Target, a bacterial lysozyme: MTTPTTNTTDHLAIAATIVAEFEGCRLEAYRCPAGVWTIGIGTTRTPDGAPIRPGMRIDADTAEAWLRHDLEAFDRAVDRLVTVGLTVHQRAALVSFTYNVGVTAFAGSTLLRKLNAGDYLGAAAEFPRWNRAGGRVLAGLTRRRAAERALFLTPPAA

Starting binder, a 63-residue minibinder: MRGLSDRELIRLMREAARRGDGYAFIKYVLEFSRRNPDLLEAVFARVPDLEEYARYVYRRFAQ

Backbone model:
Amino acid sequence: MTTPTTNTTDHLAIAATIVAEFEGCRLEAYRCPAGVWTIGIGTTRTPDGAPIRPGMRIDADTAEAWLRHDLEAFDRAVDRLVTVGLTVHQRAALVSFTYNVGVTAFAGSTLLRKLNAGDYLGAAAEFPRWNRAGGRVLAGLTRRRAAERALFLTPPAA
Amino acid sequence: MRGLSDRELIRLMREAARRGDGYAFIKYVLEFSRRNPDLLEAVFARVPDLEEYARYVYRRFAQ
């Protein structure tokens, strides 16, 4: 039996809060703005790796489980790519960021380069630059980056 | 959150930040930014001691 993640020191619980805010939760398959079949809270592949199909339905508990599964893969990518220490808040912000922009984009980012050089403030300043889709600034991305940056800059409890 | 004014949200965000409670912090940040999408940066424009925080993080986690 799986225990839900509910405490404030769990970086995946914090990241999931950000992701759910901006992805919403749809229990029937839909096309996201980029044209990708999506379900639940931003899920584009089932845990078995299958694509989301038109007409597919899931319940809320499944949507949350699939988000948790999706975030674990992005958490591993952040862990693999970042070579410096991260606070729980910084890790949560980076998981949320990487989930949204993709692992390849994060891996090639100036944000990651500055972070791995120990330039934490310089990395934080990179978040706002990631506010475009299709060549256009999107207010939702600007808002999302600002929330991620604010979290990244908030020290955890001692 | 429905009963909280914008002033109360800012206070709660700042209190959560002071105590290092990222979960509470992000929930208030998201609600404030939903109501006021262009104002989040202004609320954080006066984050004190950013250089001191960067130094703290560097000392704790750099190699």
């Amino acid at each position: 039996m799986t225990t839900p993640t509910t405490n404030t020191t769990d970086h995946l619980a914090i990241a999931a809060t950000i992701v759910a805010e901006f992805e919403g939760c749809r229990l029937e398959a839909y096309r996201c703005p980029a044209g990708v079949w999506t379900i639940g809270i931003g899920t584009t592949r089932t845990p078995d790796g299958a694509p989301i199909r038109p007409g597919m339905r899931i319940d809320a508990d499944t949507a949350e489980a699939w988000l948790r599964h999706d975030l674990e893969a992005f958490d591993r990518a952040v862990d693999r790519l970042v070579t410096v220490g991260l606070t729980v808040h910084q890790r949560a912000a980076l998981v949320s960021f990487t989930y949204n922009v993709g692992v390849t984009a994060f891996a090639g980012s100036t944000l990651l380069r500055k972070l791995n050089a120990g330039d934490y403030l310089g990395a934080a300043a990179e978040f706002p630059r990631w506010n475009r889709a299709g060549g256009r600034v999107l207010a939702g991305l600007t808002r999302r980056r600002a929330a991620e940056r604010a979290l990244f800059l908030t020290p955890p409890a001692a | 959150m429905r009963g909280l004014s914008d002033r109360e949200l800012i206070r709660l965000m700042r209190e959560a930040a002071r105590r290092g409670d990222g979960y509470a912090f992000i929930k208030y940040v998201l609600e404030f930014s939903r109501r006021n999408p262009d104002l989040l940066e202004a609320v954080f424009a006066r984050v004190p001691d950013l250089e001191e925080y960067a130094r703290y993080v560097y000392r704790r986690f750099a190699q």

The site is a largely helical surface of the lysozyme. Target I14, T17, I18, F22, A146, A147 and A150 form a mostly nonpolar patch, bordered by charged E21 and R143. The site extends to target H89, Y120, L121 and the tail from T154 to A157. Every effect on binding described here is a prediction drawn from modeled structures, with nothing measured. Each mutant is compared with the parent sequence, the best design so far, which changes only when a mutant is carried forward.

What does Y23F do in binder helix 2, where the tyrosine rests against target I14?

Result: A predicted loss. F23 still touches I14, and binder Y53 gains a hydrogen bond to target Q90, so the contacts do not explain the cost of removing the hydroxyl.

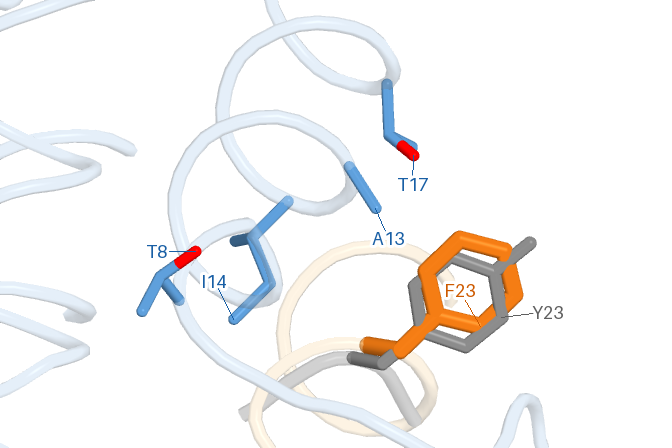
Binder Y23F near target I14 and T17, with the old side chain gray, the new one orange and target residues blue. The close-ups each come from a single predicted structure, whose polar contacts are dashed; the text goes by what most predictions agree on, which may be fewer bonds.

Binder R34, in helix 2, forms a salt bridge with target E21 and lies against the like-charged R143. How does R34E fare?

Result: It is predicted to destabilize the complex greatly, and no reliable pose emerges. Reversing the charge probably turns attraction to E21 into repulsion, outweighing any benefit near R143.

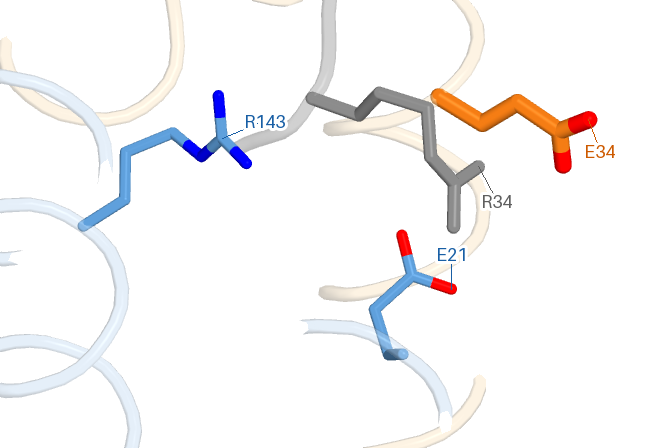
Binder R34E beside target E21 and R143.

Binder I26, in helix 2, contacts target T17, I18 and A147, while binder V57, in helix 4, meets target Y120. What follows from I26Y+V57G?

Result: A large predicted loss, with no dependable placement of the binder. Tyrosine may crowd the interface, and glycine may loosen helix 4, but their effects cannot be separated.

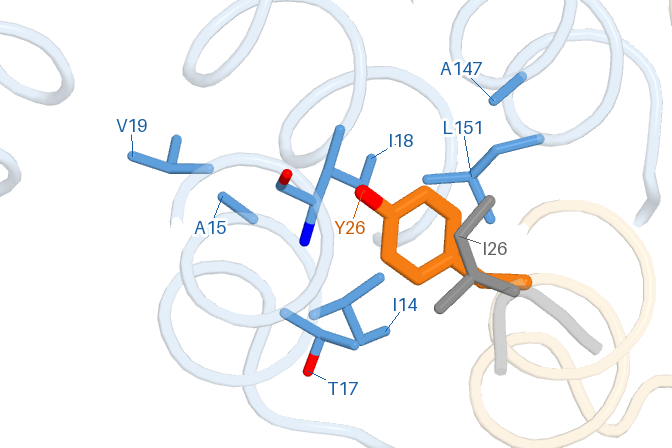
Binder I26Y laid onto the parent pose, near target T17, I18 and A147.

Binder G20 sits in a loop, its backbone hydrogen-bonded to target H89 and A157. What is the effect of G20I?

Result: The complex is predicted to be strongly destabilized, and its arrangement is uncertain. Glycine allows close approaches and backbone angles that a branched isoleucine probably cannot match.

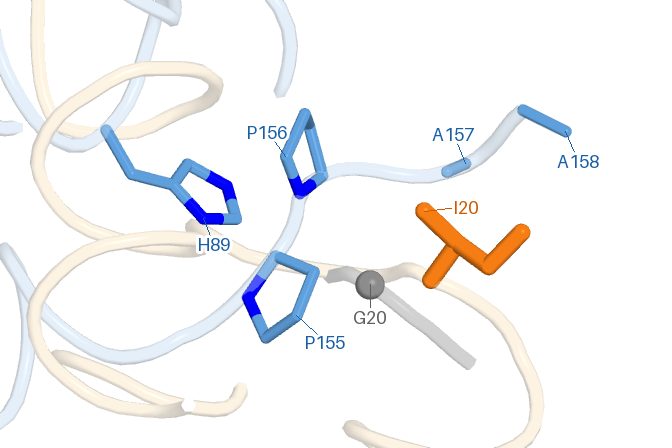
Binder G20I laid onto the parent pose, near target H89, P156 and A157.

In binder helix 2, F25 touches target A150, L151 and T154. Binder L30 touches target T17, E21 and F22, and its backbone hydrogen-bonds to R143. What comes of F25N+L30R?

Result: A large predicted loss, without a trustworthy pose. Both replacements put polar groups where hydrophobic side chains made contact, and either could be responsible.

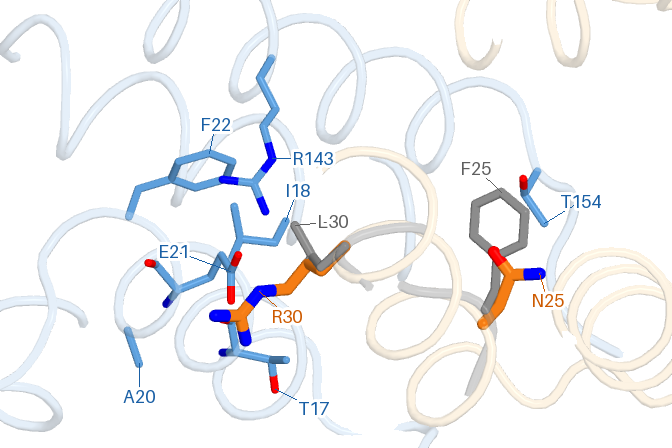
Binder F25N+L30R laid onto the parent pose, with target E21, F22, R143 and T154.

Binder A17, in helix 1, only grazes target T154 and P155, and binder F44, in helix 3, contacts target A150. How does A17W+F44L compare?

Result: A large predicted gain, and this mutant becomes the parent sequence. W17 lies along target L153, T154 and P155, hydrogen-bonding to T154 and the L153 backbone, while L44 reaches target A146 as well as A150. Elsewhere, binder Y53 gains a hydrogen bond to target Q90, and binder L30 and S33 lose theirs to target R143. Broader packing probably helps, though neither replacement can be credited alone.

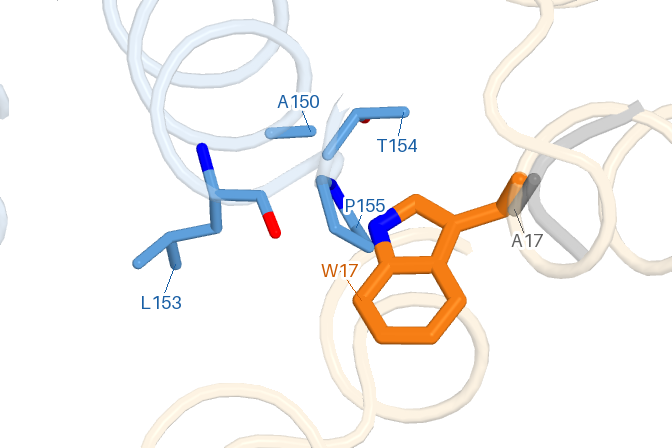
Binder A17W beside target L153, T154 and P155.

The loop backbone of binder G20 bonds to target H89. Binder Y53, in helix 4, hydrogen-bonds to target Q90 and touches L121 and L153. What does G20Y+Y53A do?

Result: It is predicted to destabilize the complex substantially. Y20 meets target P155 and P156, but A53 holds no lasting contact and binder W17 loses its hydrogen bonds. A disturbed loop, the missing ring at 53, or both may be the cause.

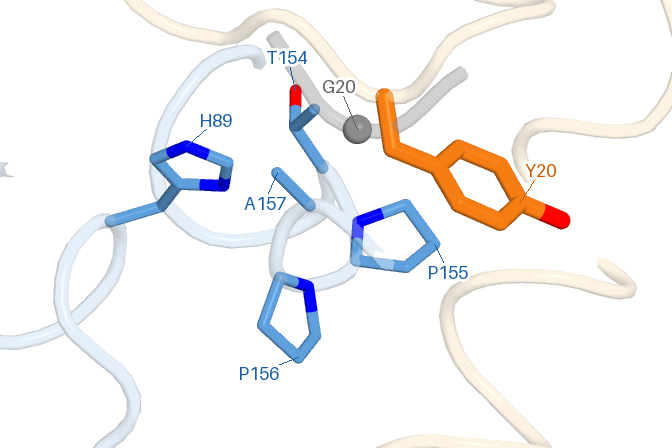
Binder G20Y near target H89, P155 and P156.

What happens with K27R in binder helix 2, where the lysine only brushes target T17?

Result: Predicted binding is essentially unchanged, and the parent sequence keeps K27. Arginine also just brushes T17, so keeping the charge at this peripheral position probably alters little.

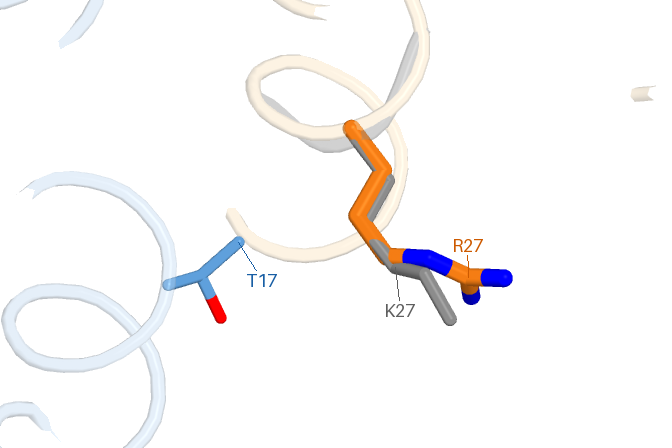
Binder K27R beside target T17.

Binder L30, in helix 2, sits against target T17, E21 and F22. How does L30Y fare?

Result: The predicted loss is large, and the binder has no well-defined position. Tyrosine may be too bulky or polar for this space, as arginine may be in the earlier double mutant.

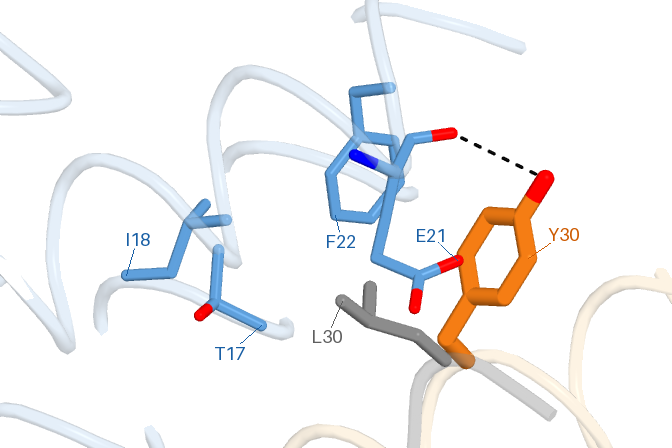
Binder L30Y among target T17, I18, E21 and F22.

Binder E41, in helix 3, leans on target T142. What is the effect of E41V?

Result: It is predicted to stabilize the complex and is carried forward. V41 only skims target T142 and A146, and binder W17 loses its bond to the target L153 backbone, so the contacts leave the gain unexplained.

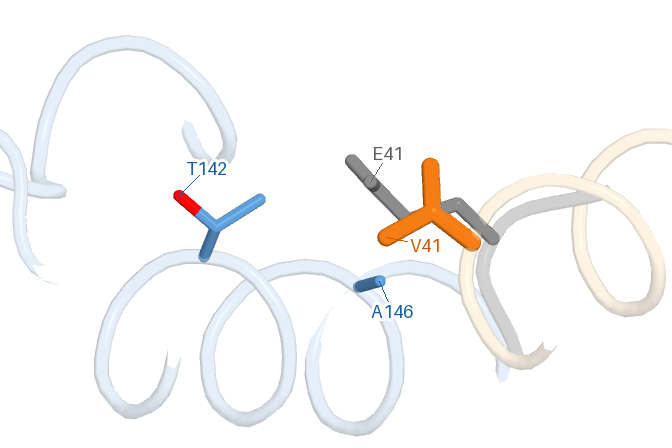
Binder E41V near target T142 and A146.

Binder V29, in helix 2, scarcely reaches target A147, while binder Y56, in helix 4, rests on target T87 and P156. What follows from V29L+Y56E?

Result: A large predicted loss. L29 settles against A147 and binder E51 gains a salt bridge with target R149, but E56 has no steady contact. Binder W17 and G20 also lose hydrogen bonds to the target's tail. Losing the aromatic ring may matter, although the larger leucine could also shift the fit.

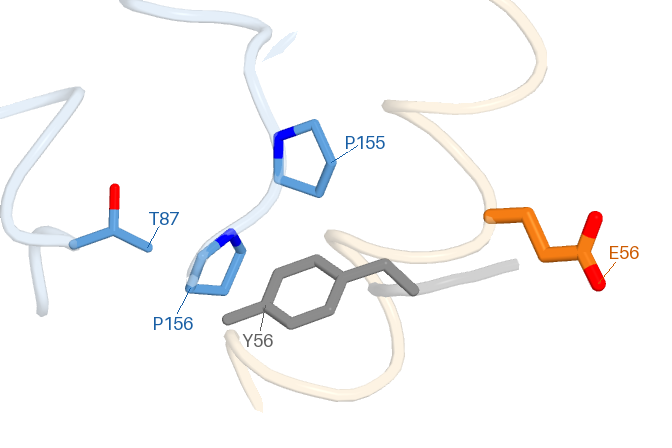
Binder Y56E near target T87, P155 and P156.

Binder W17, in helix 1, covers target L153 to P155 and hydrogen-bonds to T154. Binder S33, in helix 2, lightly touches target R143. How does W17Q+S33G compare?

Result: There is little predicted change, and the parent sequence stays. Q17 keeps the contact and hydrogen bond with T154, while G33 has no regular partner. Glutamine may preserve a useful part of tryptophan's role.

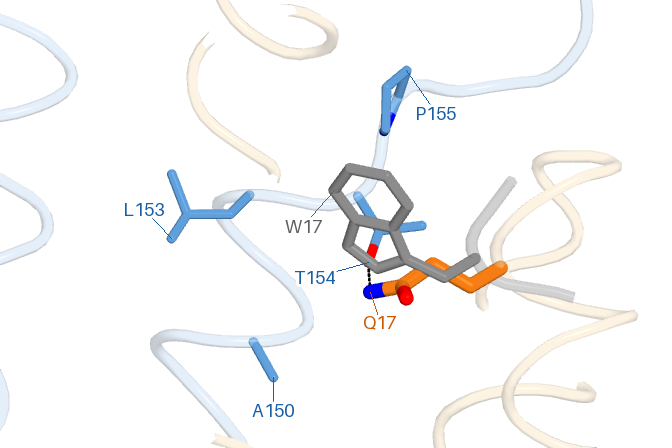
Binder W17Q beside target L153, T154 and P155.

With binder W17 on target L153 to P155, and binder L44 of helix 3 on target A146 and A150, what does W17A+L44F do?

Result: Restoring these starting residues is predicted to destabilize the complex greatly. The pose shifts, A17 hardly reaches the tail, and F44 contacts only A150. This supports the value of the W17 and L44 pair without separating their contributions.

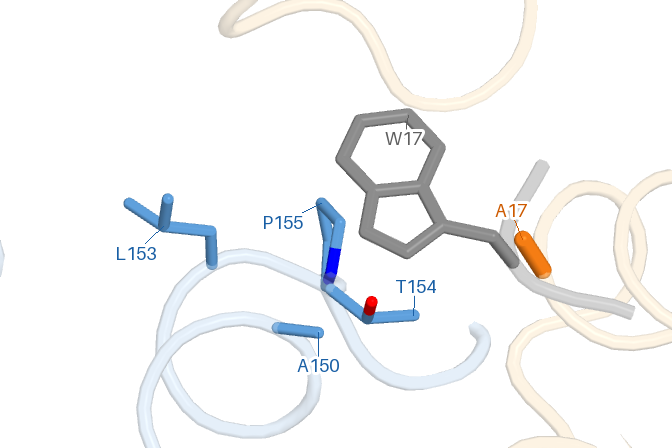
Binder W17A beside target L153, T154 and P155.

What comes of G20M, at the binder loop glycine whose backbone bonds to target H89 and A157?

Result: A large predicted loss. M20 touches target P155, P156 and A157 and keeps the A157 bond, but the H89 bond disappears and binder I26 leaves target T17. The added packing apparently cannot make up for disturbing the loop.

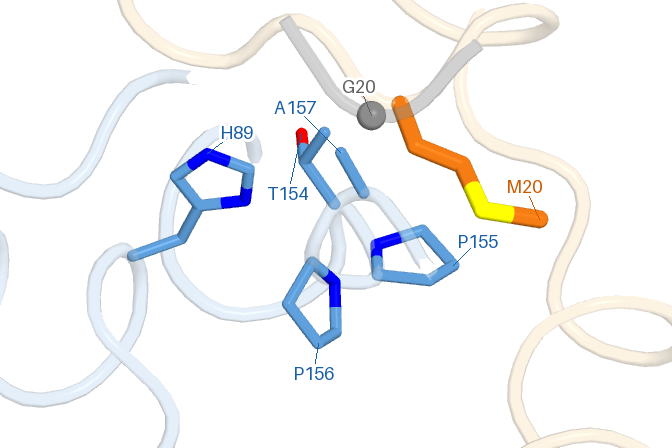
Binder G20M near target H89, P155, P156 and A157.

How does G20W fare at that same binder glycine, bonded to target H89 and A157?

Result: It is predicted to destabilize the complex severely, leaving no credible pose. Every mutant with a side chain here does much worse, suggesting that the loop needs glycine's small size or backbone freedom.

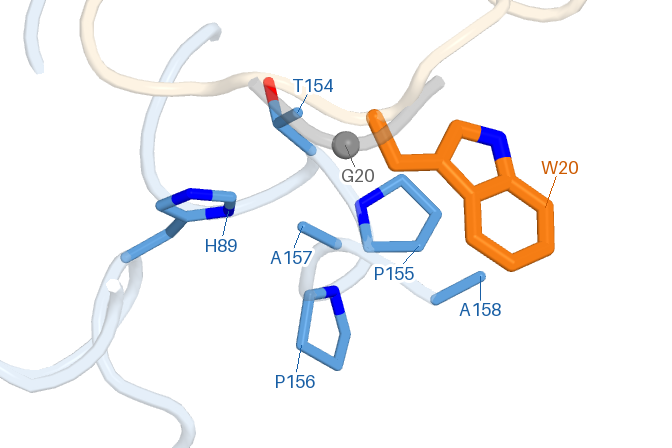
Binder G20W near target H89, P156 and A157.

Binder P48, in the loop between helices 3 and 4, contacts target A150 and L153. What is the effect of P48I?

Result: A predicted gain, and I48 joins the parent sequence. It touches the same target residues, and binder V29 now rests against target A147. Isoleucine may fit this nonpolar surface better, or removing proline may let the loop settle.

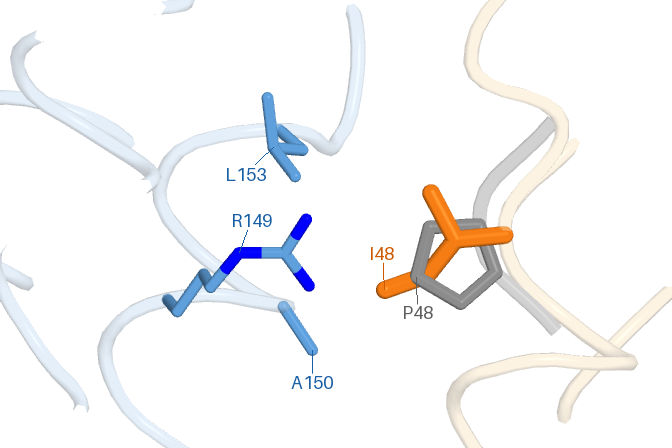
Binder P48I beside target R149, A150 and L153.

Binder V41, in helix 3, skims target T142 and A146. Binder Y53, in helix 4, hydrogen-bonds to target Q90 and touches L121, L153 and P155. What follows from V41E+Y53F?

Result: The pair is predicted to stabilize the complex, and both are carried forward. E41 remains marginal, while F53 gives up the Q90 bond and adds target Y120 and F152. Binder W17 and S33 regain hydrogen bonds to target L153 and R143 respectively, though binder G20 loses its bond to target H89. Without a hydroxyl, the ring may sit more snugly among hydrophobic neighbors, but Y53F is not tested alone.

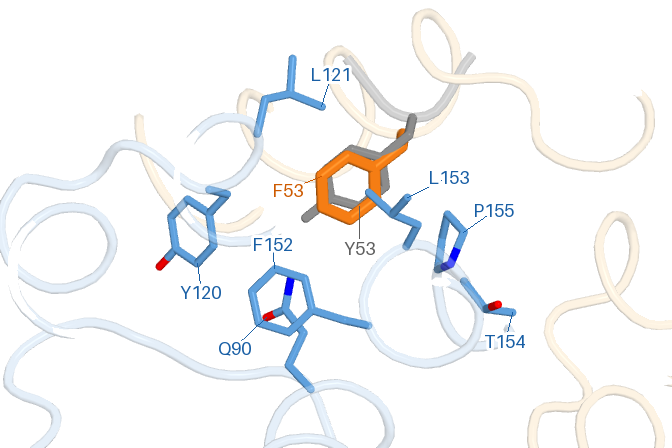
Binder Y53F among target Q90, Y120, L121, F152 and L153.

What does L44P do in binder helix 3, where leucine lies against target A146 and A150?

Result: A large predicted loss, with no convincing model of the complex. Proline lacks the backbone NH that a helix uses for hydrogen bonding, so it probably distorts helix 3 as well as removing leucine's packing.

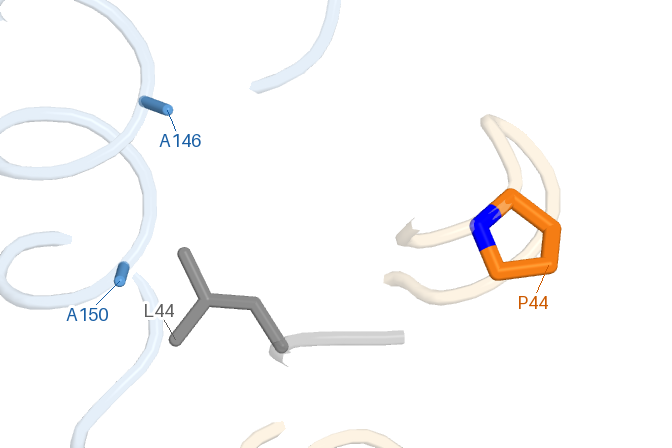
Binder L44P laid onto the parent pose, near target A146 and A150.

Binder W17, in helix 1, spans target L153 to P155, with hydrogen bonds to L153 and T154. Binder F25, in helix 2, touches target A150. How does W17L+F25Y compare?

Result: The complex is predicted to be much less stable. L17 touches only T154 and makes no hydrogen bond, Y25 stays on A150, and binder F53 loses target P155. Unlike tryptophan or glutamine, leucine has no side-chain donor, which may explain the loss, though the new hydroxyl at 25 could contribute.

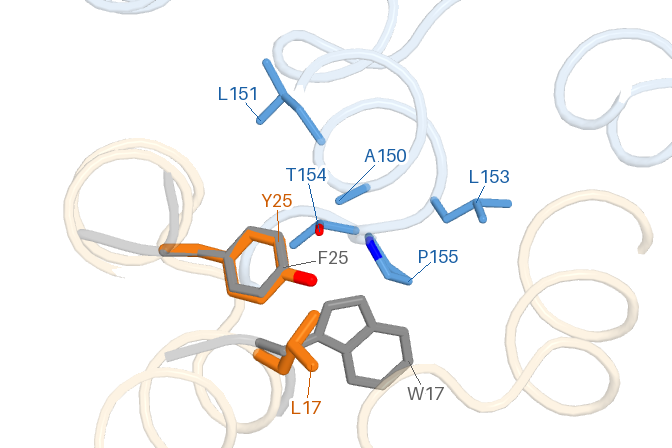
Binder W17L+F25Y near target A150, L153, T154 and P155.

The best design overall carries A17W+F44L+P48I+Y53F, a large predicted gain over the start, and its interface is modeled with confidence: MRGLSDRELIRLMREAWRRGDGYAFIKYVLEFSRRNPDLLEAVLARVIDLEEFARYVYRRFAQ

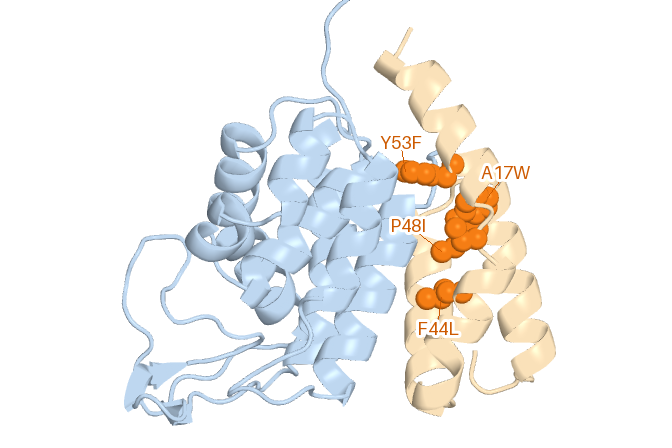
The whole final complex, with the target pale blue, the binder pale orange and side chains that differ from the start as orange spheres.

For this target, the predictions favor a broad hydrophobic face with closely fitted side chains. Aliphatic I26 and L30 on the binder cover the patch around target I18 and F22, and binder F25, L44 and I48 gather around target A150. Aromatic binder F53 sits among target Y120, L121 and F152, while binder Y56 and F61 reach target T87.

They also favor a few specific features around that face: glycine at binder position 20, a positive residue at 34 facing target E21, and a side chain at binder position 17 that can both pack and hydrogen-bond at target T154. Tryptophan does this, and glutamine serves about as well when paired with S33G.

The predictions argue against bulk at binder position 20, negative charge at 34, tyrosine at 30, proline at 44 and removal of the Y23 hydroxyl. Double mutants suggest, less firmly, avoiding more polar residues at binder position 25, a large ring at 26 and loss of the aromatic rings at 53 and 56.